Researcher: The target is the Ssb-like OB fold domain of a single-stranded DNA binding protein: MLSEVLSLAKINELKIGMRNVSLRAKIVELPEPRSVKTKLGYKTQVATATVEDESGKIKLTLWGKQMQKIGEGDTVEIRGGYLTEFRGELQLNVAREGEIKAIR

The starting binder is a nanobody: QVQLVESGGGLVQAGGSLRLSCGASGTTFSINRMGWYRQASGKQRELVASIAIEGRIYYADSVKGRFTISRDNAKNTVYLQMNSLKPEDTAVYYCKADQFANDIWSTYWGQGTQVTVSS

The predicted pose of the binder on its target:
Amino acid sequence: MLSEVLSLAKINELKIGMRNVSLRAKIVELPEPRSVKTKLGYKTQVATATVEDESGKIKLTLWGKQMQKIGEGDTVEIRGGYLTEFRGELQLNVAREGEIKAIR
Amino acid sequence: QVQLVESGGGLVQAGGSLRLSCGASGTTFSINRMGWYRQASGKQRELVASIAIEGRIYYADSVKGRFTISRDNAKNTVYLQMNSLKPEDTAVYYCKADQFANDIWSTYWGQGTQVTVSS
Repeated sequence: MLSEVLSLAKINELKIGMRNVSLRAKIVELPEPRSVKTKLGYKTQVATATVEDESGKIKLTLWGKQMQKIGEGDTVEIRGGYLTEFRGELQLNVAREGEIKAIR
Repeated sequence: QVQLVESGGGLVQAGGSLRLSCGASGTTFSINRMGWYRQASGKQRELVASIAIEGRIYYADSVKGRFTISRDNAKNTVYLQMNSLKPEDTAVYYCKADQFANDIWSTYWGQGTQVTVSS
């Protein structure tokens, strides 16, 4: 999944453990961030957005600076996404080496 | 410490126009995104329009082509030009600002301004 050749996954194709996912979706819900302390003891902010494409919806966990240039209603492009599970619910994440950006 | 003040609401006949303004005070930092939400009586608050500091704009489908959002970044002020108003646009309109400063994300809301559109 190189940045100049983007192979976009659809939300309904995502499974726990996938890495290096590229995805394009609309942010349909972005609640106010919460302040939290990481496992290493640093304070940061986290928000769990809901994003949607034509195939479905998924929760997207955003940390710190990842939220800086995006907002509710934006269509975003994710590079370097990875999938985890929390309480039986699939969660999309953006790796530190990945990117999320608004494209519209 | 940031305060948002809306103005420009009121009563207008269907087909008319209103211009809302919302100024942010109490900060020297840029505001990453400003926008307008509305809440009609008995309904959930909904996103109407937003504009990022870089100029990226969102409109709800119900207002596309009728409403125009703009901002003055130097004044931290957002505007909503509302044309061709319909009774369905009647709501309290709230200004929202999202700010990322010193690695801290902060959200601010105005107290709202009433827009009433009569038939």

How does it sit?

Modeller: Binder R33 and R56 form salt bridges with target D74, framework Y37 and L47 meet target E72, and CDR3 lies against target E32, P33, Q45 and the helix carrying K65, M67 and Q68. Numbering is sequential along each chain, with no antibody scheme. All structures and outcomes here are computed predictions, with no binding measurements behind them.

Researcher: The first step changes the binder by N32H and R56K. N32 grazes target Q68; R56, besides its bridge, hydrogen-bonds to the target's K69 backbone and rests on its A102 and R104. Which way does this push binding?

Modeller: Sharply downward, in the prediction. No reliable pose emerges, so contacts cannot explain why.

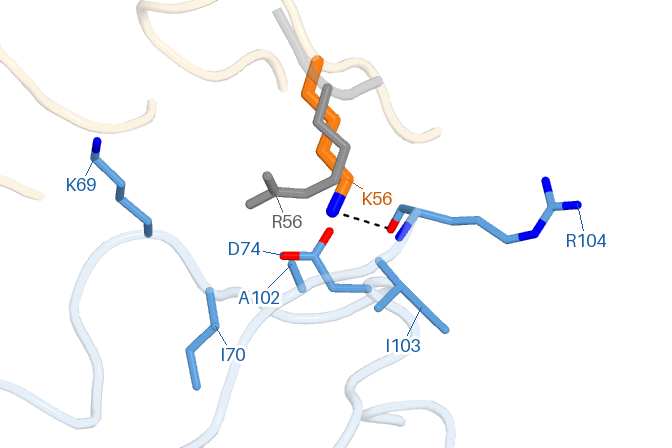
R56K near target K69, D74 and R104, with the old side chain gray, the new one orange and target residues blue. Each close-up shows one of several predicted models, with close polar atoms joined by dashes; the text follows the consensus of the predictions, so the two can differ.

Researcher: Is N32H alone, at that light CDR1 contact with target Q68, beneficial?

Modeller: No, it is predicted to be detrimental. Histidine leans on target K69, perhaps crowding the helix. The loss is smaller than before, suggesting R56K adds harm.

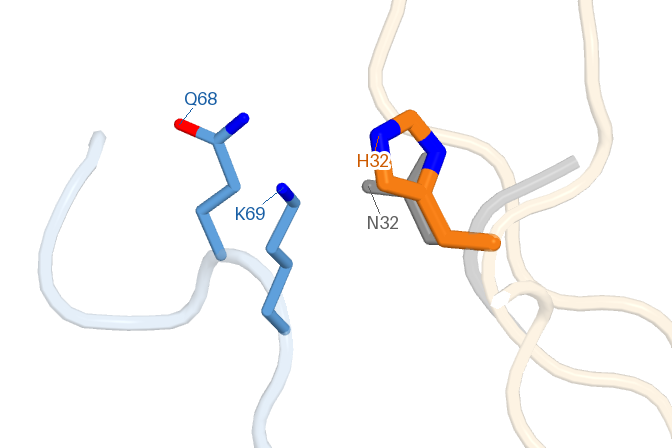
N32H beside target Q68 and K69.

Researcher: Binder S50 and D103 skim target E72 and Q45 respectively; F100 lies on target K65 and Q68, and T107 on target E32. With S50L, F100L, D103E and T107M, is the binder less sticky?

Modeller: Yes, far less, as modelled. It has no dependable placement, and no single change can be blamed.

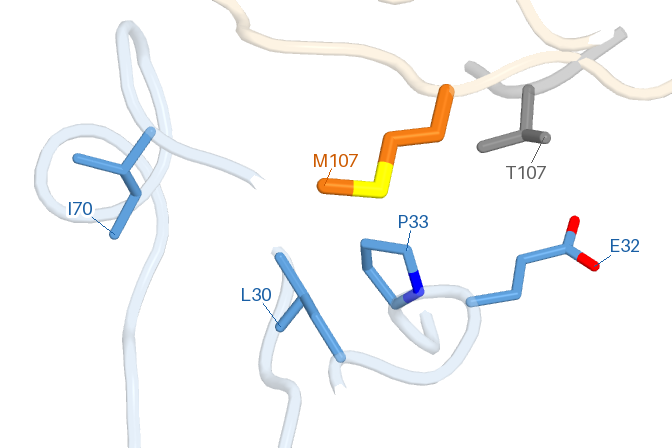
T107M near target E32 and P33.

Researcher: R56K with T107H alters the bridge to target D74 and the contact with target E32. Does that strengthen or weaken the complex?

Modeller: It greatly weakens the predicted complex and leaves the pose uncertain. Both lysine variants fare this way, so lysine may be unable to reproduce arginine's spread of hydrogen bonds.

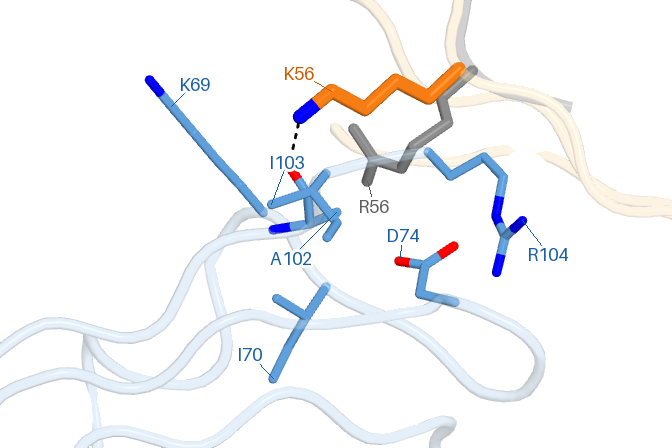
R56K near target K69, D74, A102 and R104.

Researcher: In CDR3, W105 sits against target P33, M67 and Q68, with a backbone hydrogen bond to target Q45. Does W105M favour or disfavour binding?

Modeller: It favours predicted binding and becomes the baseline, the design that changes are made from and compared with. Methionine keeps those contacts, and binder I104 now settles on target Q45. A slimmer, flexible side chain probably lets the loop seat better.

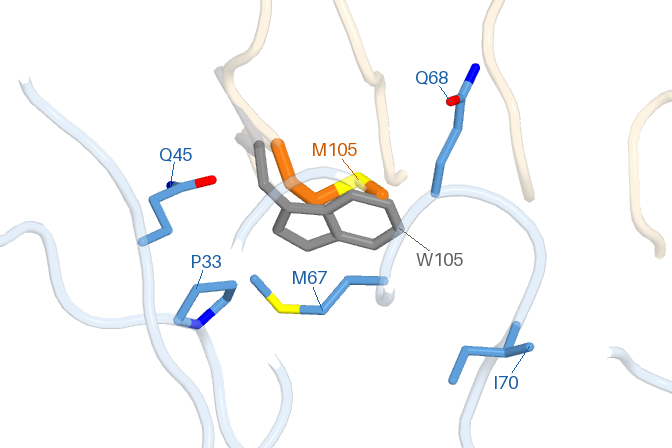
W105M among target P33, Q45, M67 and Q68.

Researcher: Should I expect I104F, at that contact with target Q45, to boost binding?

Modeller: No, expect about the same. The ring also reaches target K43 and T44, without evident benefit, so isoleucine stays.

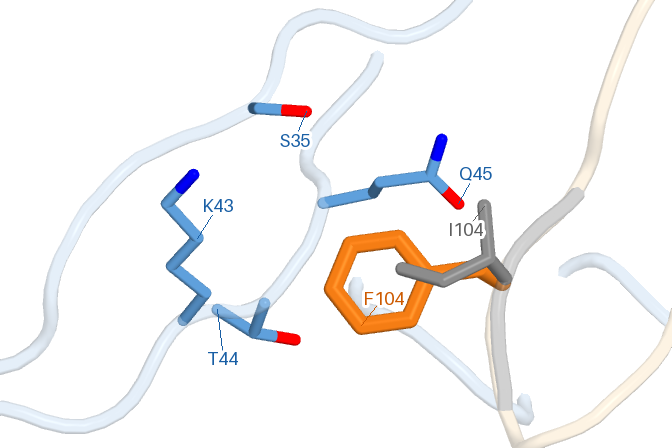
I104F beside target K43, T44 and Q45.

Researcher: In CDR2, S50 brushes target E72, and Y58 rests on target K26 and G73. Where do S50A and Y58W push binding?

Modeller: Far downward, by prediction, with no trustworthy pose. Tryptophan may be too bulky, or the serine hydroxyl may matter; this step cannot separate them.

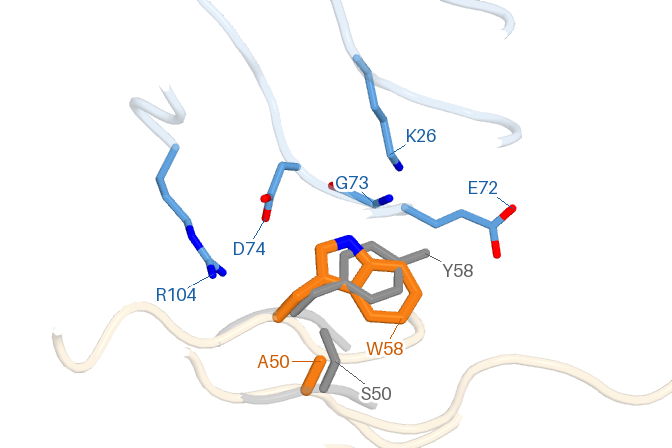
Y58W and S50A near target K26, E72 and G73.

Researcher: Binder R33 lies on target G71 and pairs with target D74. Can R33F be regarded as beneficial?

Modeller: No, the computed effect is detrimental. The ring covers target K69, I70 and G71, but that packing apparently cannot replace the salt bridge.

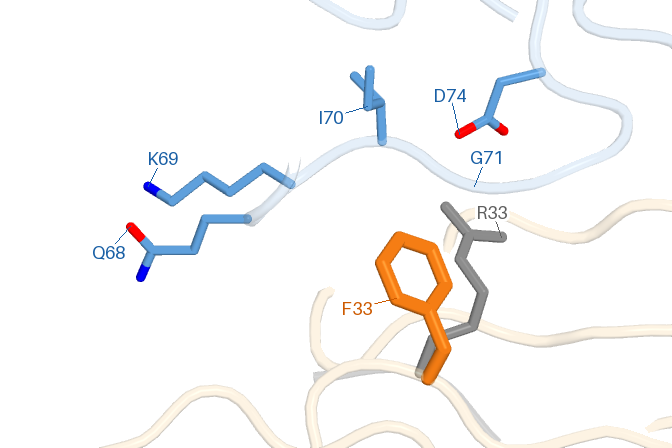
R33F near target K69, I70, G71 and D74.

Researcher: Take I104F with T107N, where the old residues touch target Q45 and E32 respectively. Does the binder become less sticky?

Modeller: No, it is predicted to be stickier, and this is the new baseline. F104 spans target K43, T44 and Q45, while N107 only skims target E32 and P33. Since I104F alone is neutral, T107N seems to matter, by itself or with the ring, though its contacts don't show why.

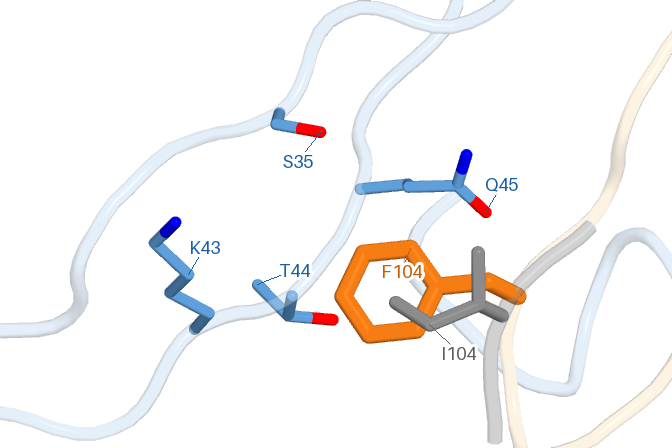
I104F near target S35, K43, T44 and Q45.

Researcher: Binder R56 still engages target K69, D74, A102 and R104. Does R56Y strengthen or weaken the complex?

Modeller: It weakens the modelled complex. Tyrosine keeps only the packing on target R104, and the likely cost is losing the salt bridge and hydrogen bond with nothing to compensate.

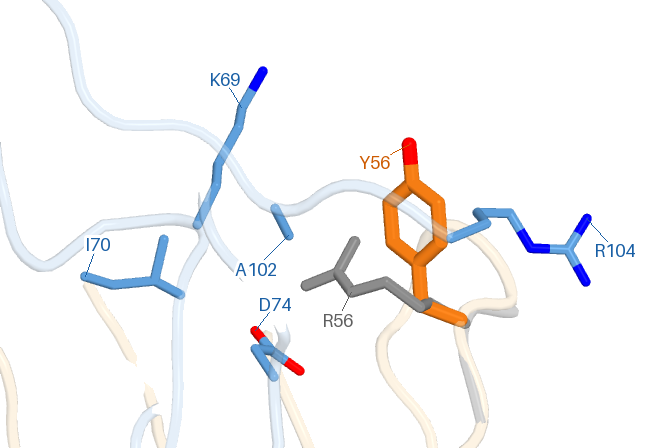
R56Y near target K69, D74 and R104.

Researcher: Binder Y58 rests on target K26 and G73. Comment on whether Y58N favours binding.

Modeller: It neither favours nor disfavours predicted binding, so tyrosine stays. Asparagine keeps target G73, loses K26 and hydrogen-bonds to D74, plausibly an even trade.

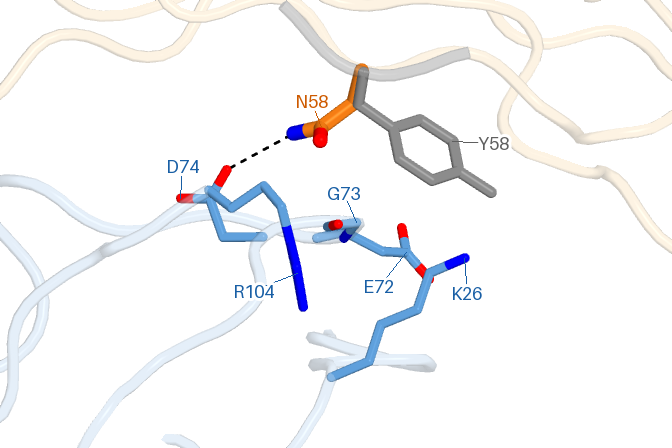
Y58N near target K26, G73 and D74.

Researcher: Now combine E54D, R56G, Y58N and F100W. E54 grazes target K69, R56 bridges to target D74, Y58 meets target K26 and G73, and F100 covers target K65 and Q68. Should I expect a boost?

Modeller: Yes, a boost is predicted, and all four enter the baseline. D54 forms a salt bridge with target R104, which G56 scarcely reaches; N58 hydrogen-bonds to target D74; W100 extends to target G64. Removing the arginine may free target R104 to pair with aspartate, but no change earns sole credit. There are apparent costs too: binder R33 nears the like-charged target R104, binder D103 loses a bridge to target K65, and binder M105 leaves target M67.

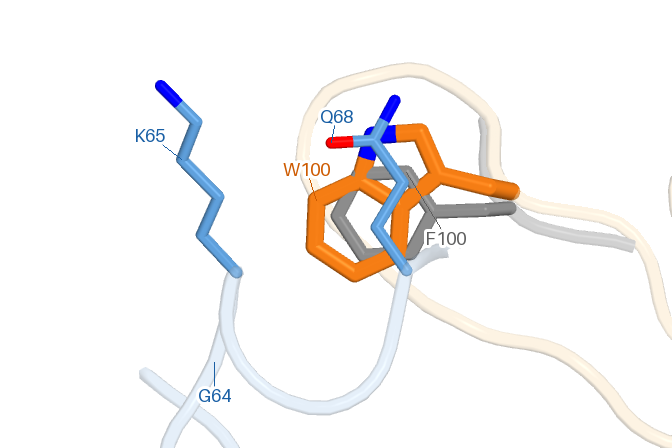
F100W against target G64, K65 and Q68.

Researcher: G56R, W100F, F104I and M105W restore starting residues. At present G56 skims target R104, W100 covers target G64, K65 and Q68, F104 touches target Q45, and M105 meets target P33, Q45 and Q68. Which way does binding move?

Modeller: Steeply downward, as computed. R56, F100 and W105 regain their original contacts and binder W109 hydrogen-bonds to target E32, but I104 hardly reaches target Q45 and binder D54 loses its bridge. Those losses may contribute.

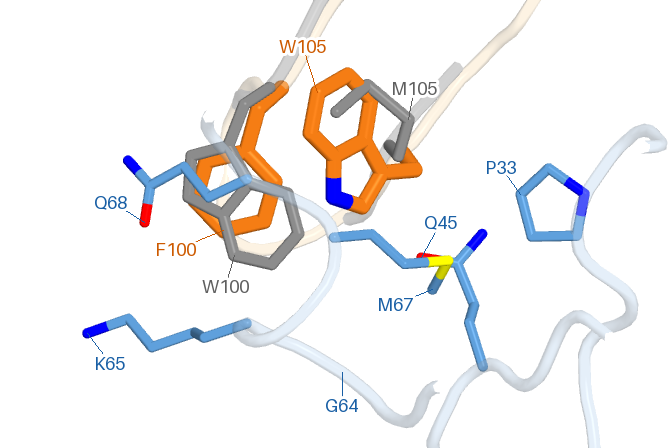
M105W and W100F near target P33, K65, M67 and Q68.

Researcher: Are G56P and M105L beneficial, with glycine beside target R104 and methionine on target P33 and Q68?

Modeller: No, they are predicted to be highly detrimental. Proline presses on target R104, while leucine keeps only the backbone bond to target Q45. Branched leucine may lack methionine's reach, and proline may strain CDR2.

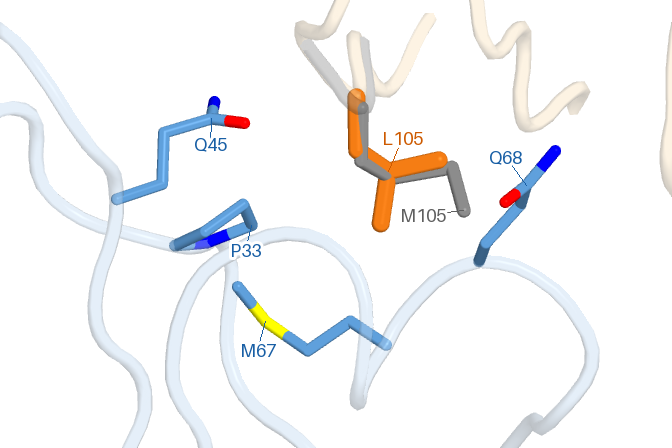
M105L near target P33, Q45 and Q68.

Researcher: Binder N32 brushes target Q68, R33 holds target G71 and D74, and F104 and N107 touch target Q45 and E32. With N32M, R33Q, F104K and N107K, is the binder less sticky?

Modeller: Yes, much less in the prediction. M32 and Q33 make only glancing contacts, and the bridge to target D74 disappears, a plausible cause given R33F. K104 still meets target Q45, and K107 lies on target E32 and P33 without a salt bridge.

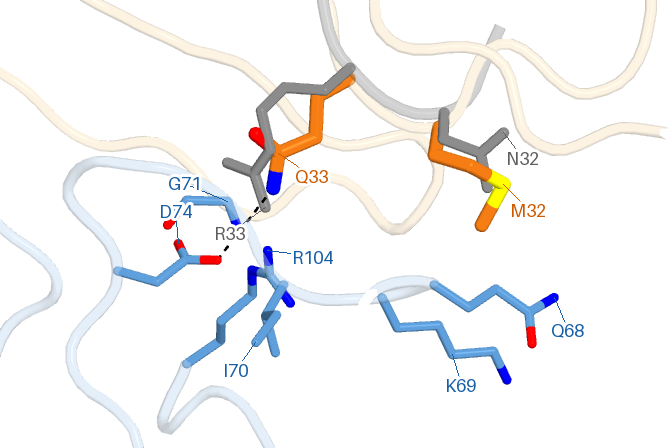
R33Q and N32M near target Q68, K69, G71 and D74.

Researcher: Binder D103 grazes target Q45, and F104, M105 and N107 line target Q45, P33, Q68 and E32. Do D103G, F104I, M105W and N107T strengthen or weaken the complex?

Modeller: They weaken it greatly, as modelled. G103 and I104 only skim target Q45, although W105 adds target M67 and binder T107 and W109 contact target E32. Undoing the earlier CDR3 gains probably hurts, and glycine may loosen the loop.

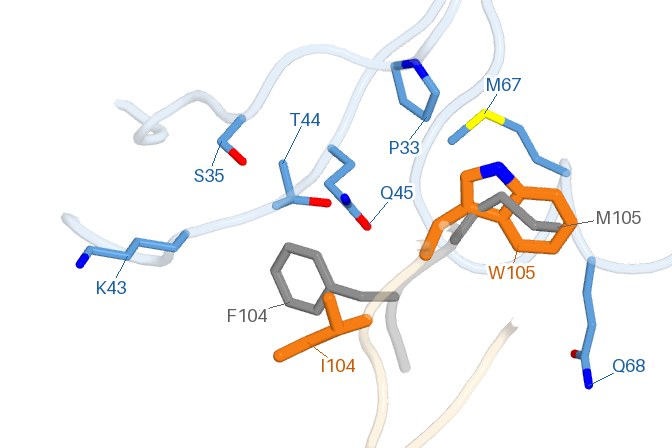
M105W and F104I near target P33, Q45, M67 and Q68.

Researcher: Consider just G56R and W100F, with glycine skimming target R104 and tryptophan on target G64, K65 and Q68. Does the pair favour or disfavour binding?

Modeller: It disfavours predicted binding. Arginine recovers its old contacts and binder M105 regains target M67, but phenylalanine gives up target G64, which may matter. The drop is milder than when F104I and M105W come too, supporting the value of binder F104 and M105 together.

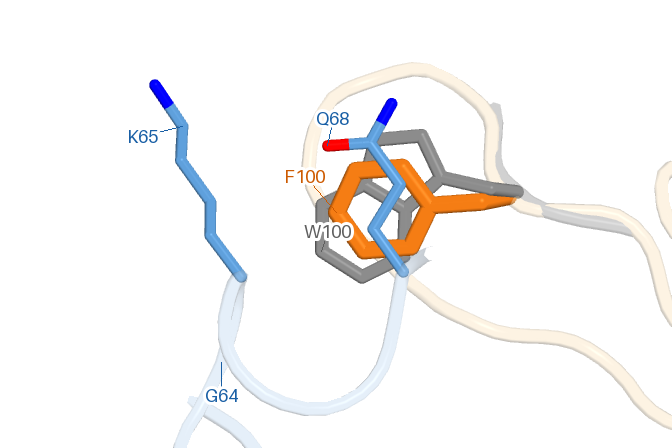
W100F beside target G64, K65 and Q68.

Researcher: Which design is best overall?

Modeller: The baseline carrying E54D, R56G, Y58N, F100W, I104F, W105M and T107N. Its interface is confidently modelled, and it is predicted to bind far better than the start: QVQLVESGGGLVQAGGSLRLSCGASGTTFSINRMGWYRQASGKQRELVASIAIDGGINYADSVKGRFTISRDNAKNTVYLQMNSLKPEDTAVYYCKADQWANDFMSNYWGQGTQVTVSS

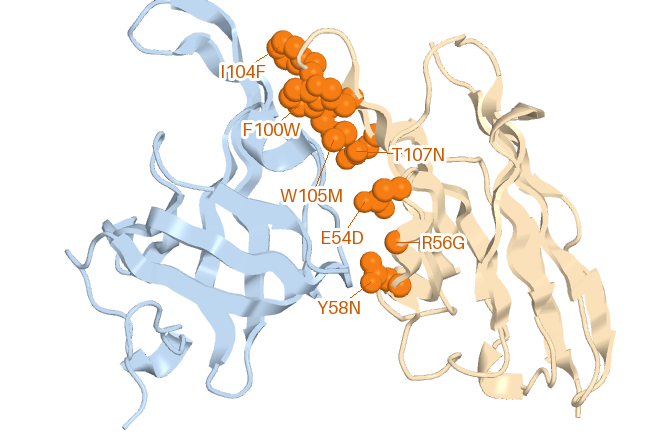
The whole final complex, with the target pale blue, the binder pale orange and side chains that differ from the start as orange spheres.

Researcher: What does this target want from a binder?

Modeller: The predictions favour polar partners for its acidic patch: binder R33 and N58 at target D74, and binder Y37 at target E72, backed by L47, though those framework positions are untested. They favour aspartate at binder 54 facing target R104, glycine at 56 and tryptophan at 100 on the target helix, supported as a group with N58. Further along CDR3, they prefer flexible methionine at 105 against target P33 and Q68, and aromatic F104 on target Q45 together with small, polar N107 by target E32.

They argue against removing binder R33, placing histidine at 32, swapping R56 for lysine or tyrosine, or restoring tryptophan at 105. Proline at 56, tryptophan at 58 and leucine at 105 are suspect too, but appear only alongside other changes.